# Refining a minibinder against a Clan AA aspartic protease

The target is a Clan AA aspartic protease from Thermoproteota.

Target sequence: MSRRSKLRLRYRYEMNGINGEGEQIPDIPVVYLVLESQRARARGPAVVDTGFDGGVYPNIQVVRILKGMRPEKIKNLDHPLYGLVPCEVFRVKASLLDPSSKREVPLGLVNVYTPVEPEFLADEVLIGREVLNKLRLELDGEWVVVECSHARIEE

Starting binder: GIPGFLFFYLDDEETAEESAEEFAESIIKSGLSSEEKIYKLERQKVLFGKKDPLYERLKKKVIAYIKKKKKKKK

The two are predicted to dock like this:
Amino acid sequence: MSRRSKLRLRYRYEMNGINGEGEQIPDIPVVYLVLESQRARARGPAVVDTGFDGGVYPNIQVVRILKGMRPEKIKNLDHPLYGLVPCEVFRVKASLLDPSSKREVPLGLVNVYTPVEPEFLADEVLIGREVLNKLRLELDGEWVVVECSHARIEE
Amino acid sequence: GIPGFLFFYLDDEETAEESAEEFAESIIKSGLSSEEKIYKLERQKVLFGKKDPLYERLKKKVIAYIKKKKKKKK
Repeated sequence: MSRRSKLRLRYRYEMNGINGEGEQIPDIPVVYLVLESQRARARGPAVVDTGFDGGVYPNIQVVRILKGMRPEKIKNLDHPLYGLVPCEVFRVKASLLDPSSKREVPLGLVNVYTPVEPEFLADEVLIGREVLNKLRLELDGEWVVVECSHARIEE
Repeated sequence: GIPGFLFFYLDDEETAEESAEEFAESIIKSGLSSEEKIYKLERQKVLFGKKDPLYERLKKKVIAYIKKKKKKKK
């Protein structure tokens, strides 16, 4: 009986700067995503956001790879920080980028929740529970450790 | 936003360059120390190709700003 393969990825938390009172803002957990449309690929860090109940919440760079794609639907996103945000939902091929090997670990198609109004775009790309719930995550303040099964991710 | 938080469009050289310039600007304008700015720059190297000339231009721009800032302090 063949054992399911598991992949382990490690990401150091990102430095999140200093607030207006000179205090260190706590470092923030990220993973590295690759998002791919028919014509384009983009890659970069995404904030691990367990409070976001969608898939991926874009910044302007992610929106640019969606140019020319047709949305699957329009859906109002009840975002924990922004409230009710009308979004076009795109199905986009995603992978986790392993920073040590530069290998891409497929996540399959994910929903990208693109705000209809550009003022609601994030500065930081968020990854939410539609994706995170398929992964085993360890968050310790220094490292994000991601463990995943190929069979669960492809679906 | 998070200083030096880059997500860029890899298959379109113009868009990749624009995103890379936004990355450099966010590091430059941040309240990070010179050492922290260099650390951020090195951490994001994984997002670029091996010996990527775009990364080298970004690094040069950030380092030039750091040197200019040190001269002003003296």

All structures and outcomes here are computed predictions, and none has been confirmed by experiment.

## Trial 1

P3Y/E22Q/R43Q is predicted to be tolerated, with essentially no change. Binder Gln22 gives up the glutamate's salt bridge to target Arg64, and binder Gln43 loses the arginine's bridge to target Glu14 while still touching target Arg12. Binder position 3 stays peripheral. These bridges seem dispensable here, and the starting design remains the incumbent.

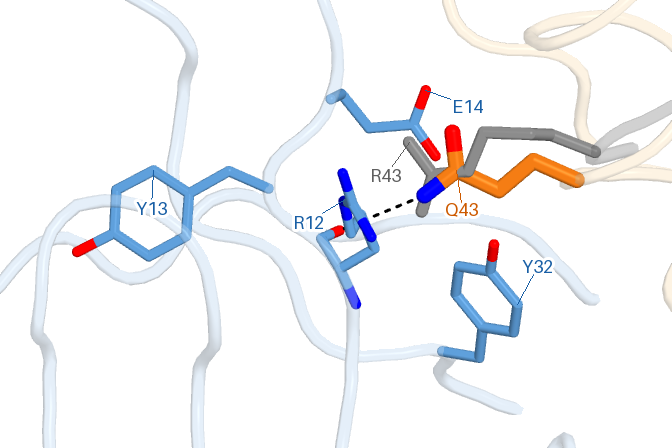
R43Q, with the old side chain gray, the new one orange, and target Arg12, Tyr13, Glu14 and Tyr32 blue. Dashes in these pictures mark polar contacts in a single prediction; the description keeps to bonds found in a majority of the models.

## Trial 2

T15D/E36L comes out behind in the prediction. In the incumbent, Thr15 in the first helix only grazes target Arg64, while Glu36 in the second rests against target Met15. The variant cannot be placed reliably, so its contacts offer no explanation.

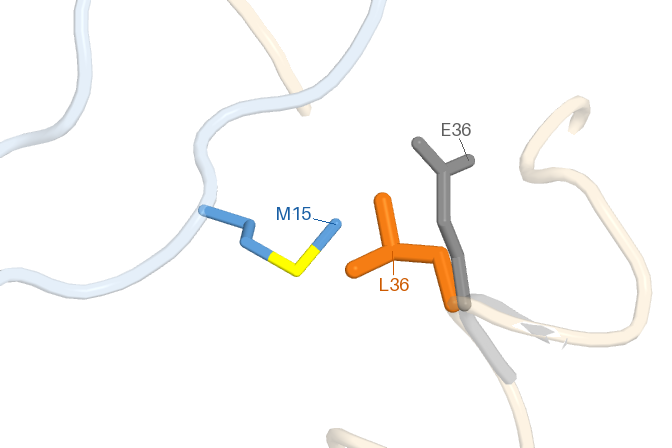
E36L near target Met15, with the variant laid onto the incumbent's pose.

## Trial 3

L6F/T15E is predicted to strengthen binding, and both substitutions are kept. On the binder's strand, Leu6 only brushes the target, whereas Phe6 lies against target Gln61. Binder Glu15 finds no lasting partner. The larger ring may supply useful packing, although its effect cannot be separated from the glutamate's.

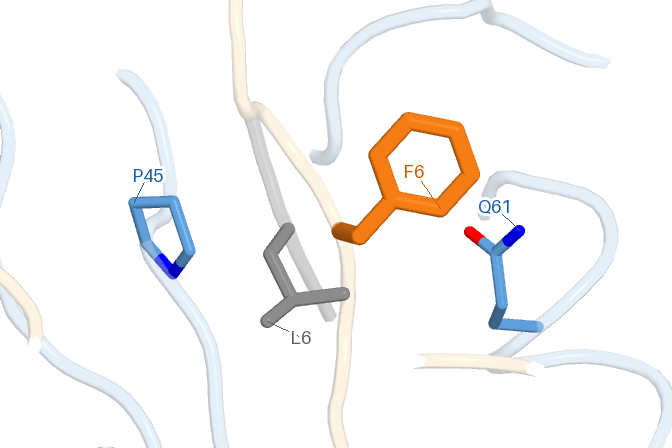
L6F with target Pro45 and Gln61.

## Trial 4

P3A/F5W/L10K is far less likely to bind, by the model. The incumbent's Pro3 touches target Asn16, its Phe5 covers target Pro45 to Val47, and its Leu10 pairs backbones with target Arg41. Disturbing loop and strand together may be too much, but the variant has no dependable pose to check.

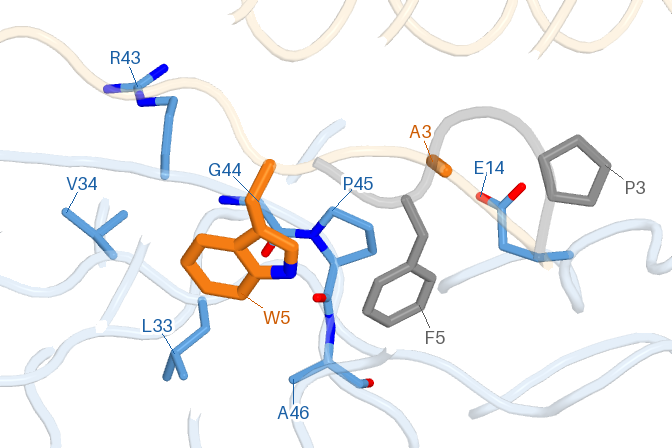
F5W and P3A laid onto the incumbent's pose, near target Glu14, Leu33 and Pro45.

## Trial 5

F7L/F8D/L10K is predicted to be severely damaging. The binder's strand slides, so that Asp8 replaces residue 10 as the backbone partner of target Arg41 and forms a salt bridge with target Arg43. Binder Leu7 lacks the phenylalanine's contacts with target Leu33, Leu35, Val62 and Val125. The new charge pairing may not repay that lost hydrophobic packing.

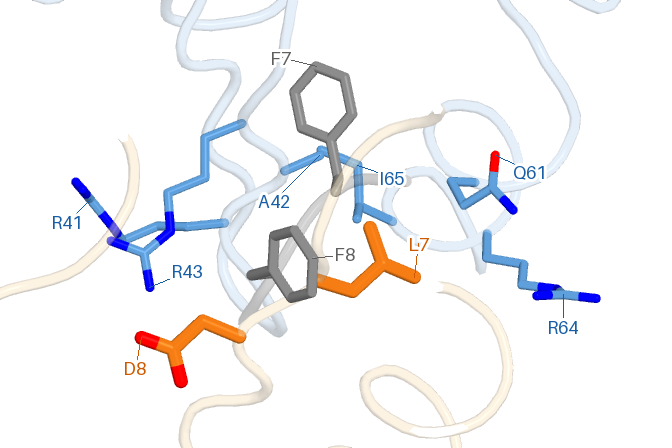
F7L and F8D near target Arg41, Arg43 and Gln61, with the old binder laid onto the new pose.

## Trial 6

I2G/F5W/Y9H falls far behind in the prediction. The pose shifts, and binder Trp5 takes over the hydrophobic patch around target Leu33 and Val62. However, Gly2 has no side chain to pack with, and His9 abandons the tyrosine's contacts with target Gln61, Arg64 and Ile65. These losses on the binder may outweigh the tryptophan's gains.

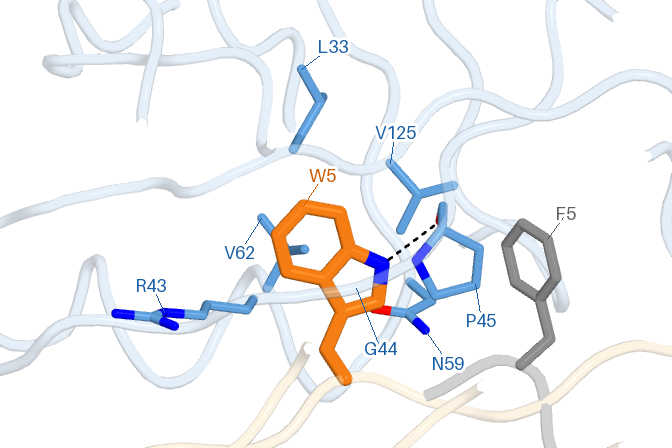
F5W near target Leu33, Val62 and Val125, with the old binder laid onto the new pose.

## Trial 7

I2V/F5W is predicted to weaken binding. The binder moves, its Val2 loses the isoleucine's hold on target Asn16, Ile28 and Glu124, and its Trp5 retains only target Pro45. The N-terminal loop appears poorly seated in this arrangement.

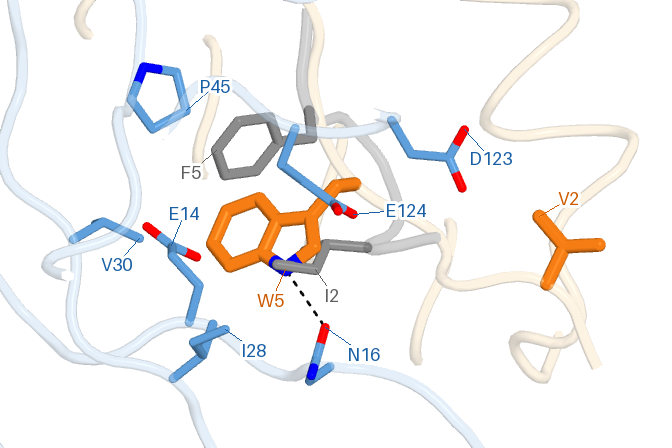
F5W and I2V with target Asn16, Ile28, Pro45 and Glu124.

## Trial 8

F8D/L32K comes out ahead in the prediction and becomes the incumbent. Binder Asp8 forms salt bridges with target Arg41 and Arg43, a natural match for a carboxylate, while binder Lys32 hydrogen-bonds to the backbone of target Ile18.

The strand also slips by two residues. Binder Phe5 now occupies the patch around target Leu35, Val62 and Val125, and binder Phe7 moves toward target Arg64 and Ile65. Either substitution could drive the gain, and trial 5 shows that Asp8 does not guarantee one.

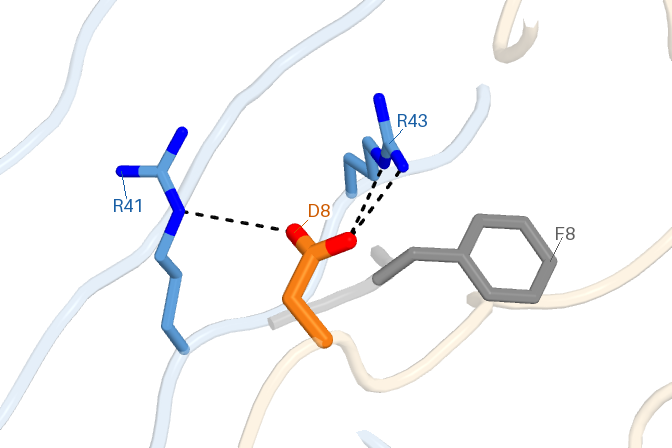
F8D with target Arg41 and Arg43, with the old binder laid onto the new pose.

## Trial 9

With F7L/Y9F, the design is less likely to bind, by the model. The binder's smaller Leu7 no longer reaches target Ala40 or Ile65, and its Phe9 lacks the backbone pairing with target Arg41. Together with trial 5, this suggests that position 7 benefits from a ring, though F7L is never tested alone.

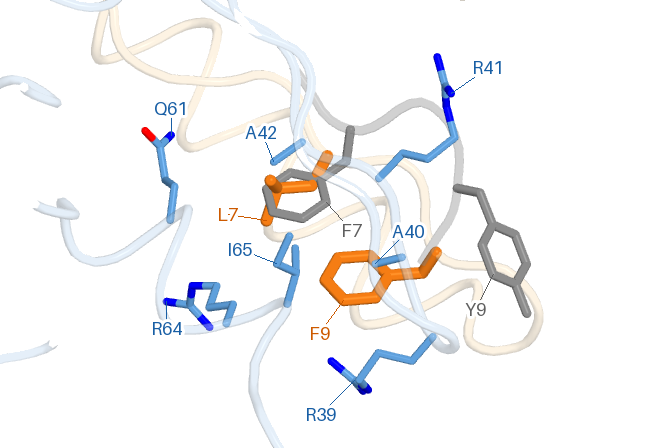
F7L and Y9F with target Ala40, Arg41, Ala42 and Ile65.

## Trial 10

I2V/F5W, now made on the incumbent from trial 8, is again predicted to be damaging. Binder Val2 keeps the isoleucine's partners and adds target Val30. Binder Trp5 adds target Leu33 and a hydrogen bond to the backbone of target Pro45. These apparently favorable contacts do not explain the setback.

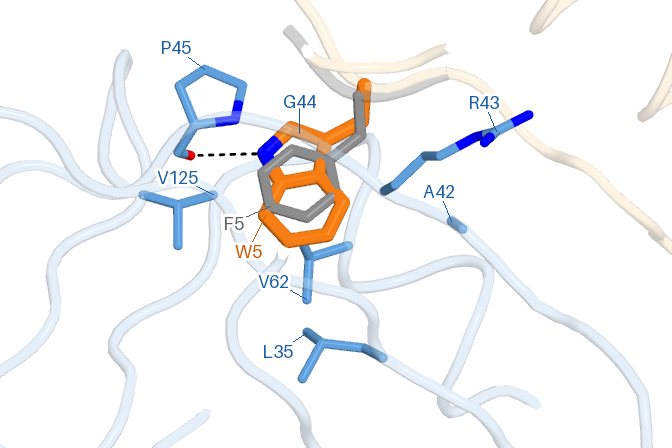
F5W with target Leu35, Pro45, Val62 and Val125.

## Trial 11

F5W/V46I is predicted to weaken binding greatly. Binder Trp5 fills the hydrophobic patch, and binder Ile46 keeps the valine's contacts with target Tyr32 and Pro99. Elsewhere in the second helix, however, Glu36 leaves target Met15 and Lys40 loses its salt bridge to target Glu14. The bulkier isoleucine may unseat this helix.

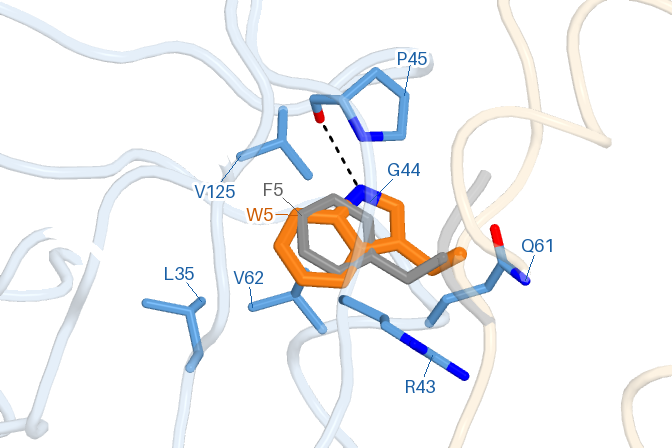
F5W with target Leu35, Pro45, Gln61 and Val62.

## Trial 12

The prediction puts Y9F/L47P/K50D far behind. Binder Pro47 still touches target Tyr32 but loses the leucine's packing and backbone hydrogen bond with target Arg43. The pose shifts, carrying binder Phe9 toward target Ile65, while binder position 50 remains without a stable partner. Proline lacks an amide hydrogen and could distort the end of the helix.

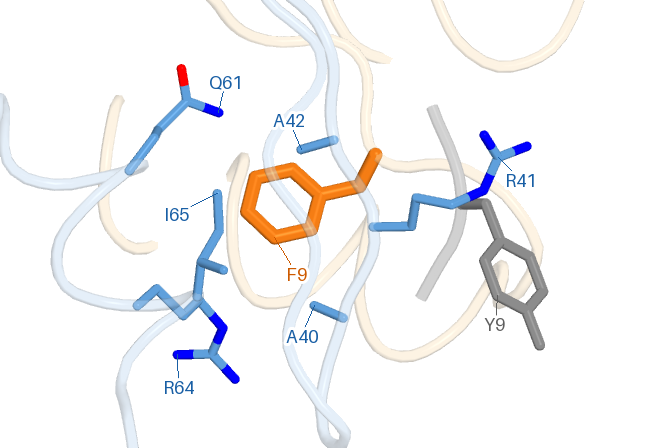
Y9F near target Ala40, Gln61 and Ile65, with the old binder laid onto the new pose.

## Trial 13

Y9F/L10K makes binding less likely, by the model. Binder Lys10 trades the leucine's contact with target Ala40 for a salt bridge to target Glu36 and backbone pairing with target Arg39. Meanwhile, binder Phe9 loses its pairing with target Arg41, and binder Phe5 leaves target Leu35. The lysine may draw the strand out of its best alignment.

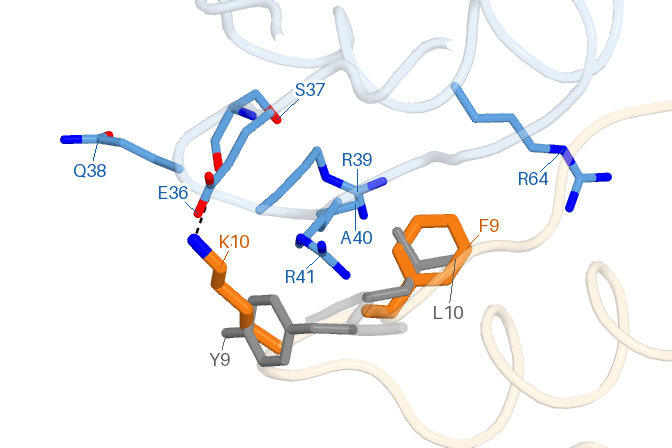
Y9F and L10K with target Glu36, Arg39, Ala40 and Arg41.

## Trial 14

I2V/F5W/Y9F is predicted to be advantageous, and all three substitutions are carried forward. Binder Val2 gains target Val30 and a backbone hydrogen bond to target Glu124. Binder Trp5 reaches target Leu33 and bonds to the backbone of target Pro45, which a phenyl ring cannot do. Binder Phe9 preserves the tyrosine's contacts.

Only Y9F separates this variant from trial 10, so removing the hydroxyl helps in this setting, although the contacts at position 9 do not show why. Its presence in the setbacks of trials 9, 12 and 13 suggests that the combination matters.

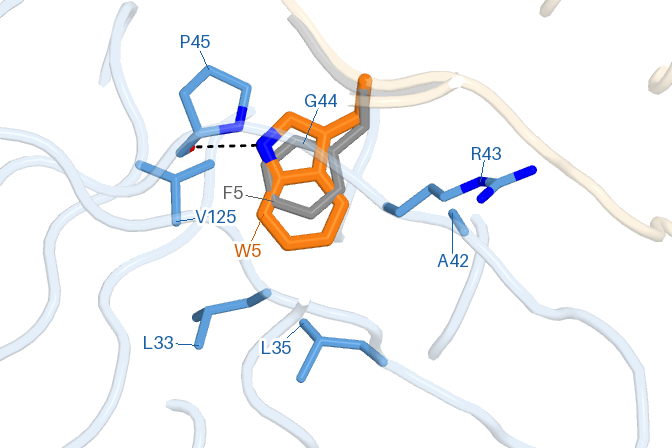
F5W with target Leu33, Leu35, Pro45 and Val125.

## Trial 15

V46I/L47P is predicted to be highly damaging. Binder Ile46 loses the valine's seat on target Tyr32 and Pro99, and binder Pro47 lets go of target Arg43. Contacts from the same helix to target Glu14 and Met15 also disappear, suggesting a disturbance along its length.

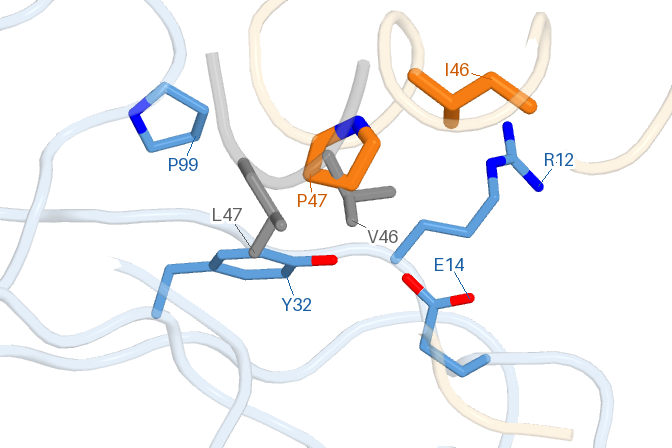
L47P and V46I near target Arg12, Tyr32 and Pro99, with the old binder laid onto the new pose.

## Trial 16

L47P/G49H comes out far behind in the prediction. Neither new residue holds the target, whereas the incumbent's Leu47 rests on target Tyr32 and Arg43, and its Gly49 skims target Lys102. Every variant containing Pro47 fares very poorly, making proline the likeliest cause.

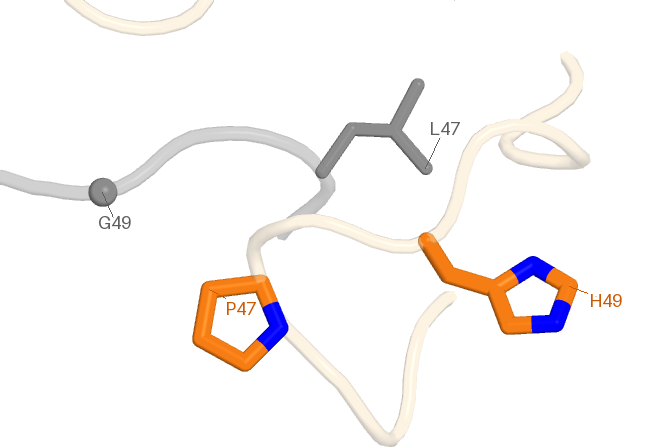
L47P and G49H, with the old binder laid onto the new pose and no target residue near enough to draw.

## What the target wants from a binder

The best design comes from trial 14 and carries I2V/F5W/L6F/F8D/Y9F/T15E/L32K. By the model, it is far more likely to bind than the starting design, and its interface is confidently predicted.

Final binder: GVPGWFFDFLDDEEEAEESAEEFAESIIKSGKSSEEKIYKLERQKVLFGKKDPLYERLKKKVIAYIKKKKKKKK

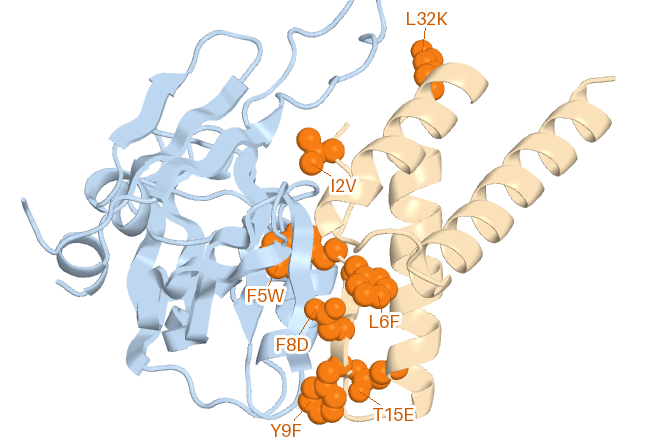
The final complex, with the target pale blue, the binder pale orange and side chains that differ from the start as orange spheres.

The predictions favor a binder strand that pairs with the backbone of target Arg39, Arg41 and Arg43. Binder position 5 suits a large aromatic for the patch around target Leu35, Val62 and Val125, supported by an aliphatic residue at position 2. Along the strand, the favored side chains are phenylalanine at 7, an aromatic at 9 and leucine at 10. Val2, Trp5 and Phe9 come out ahead only when combined.

Acidic side chains complement the target's basic surface. Binder Asp8 meets target Arg41 and Arg43, binder Asp11 meets target Arg39, and binder Glu15 now reaches target Arg39, Arg64 and Lys67.

In the binder's second helix, the predictions favor keeping Val46 and Leu47 against target Tyr32, Glu36 against target Met15, and Lys40 paired with target Glu14. They disfavor binders with proline at 47, isoleucine at 46, leucine at 7 or lysine at 10, although each is tested only alongside other substitutions.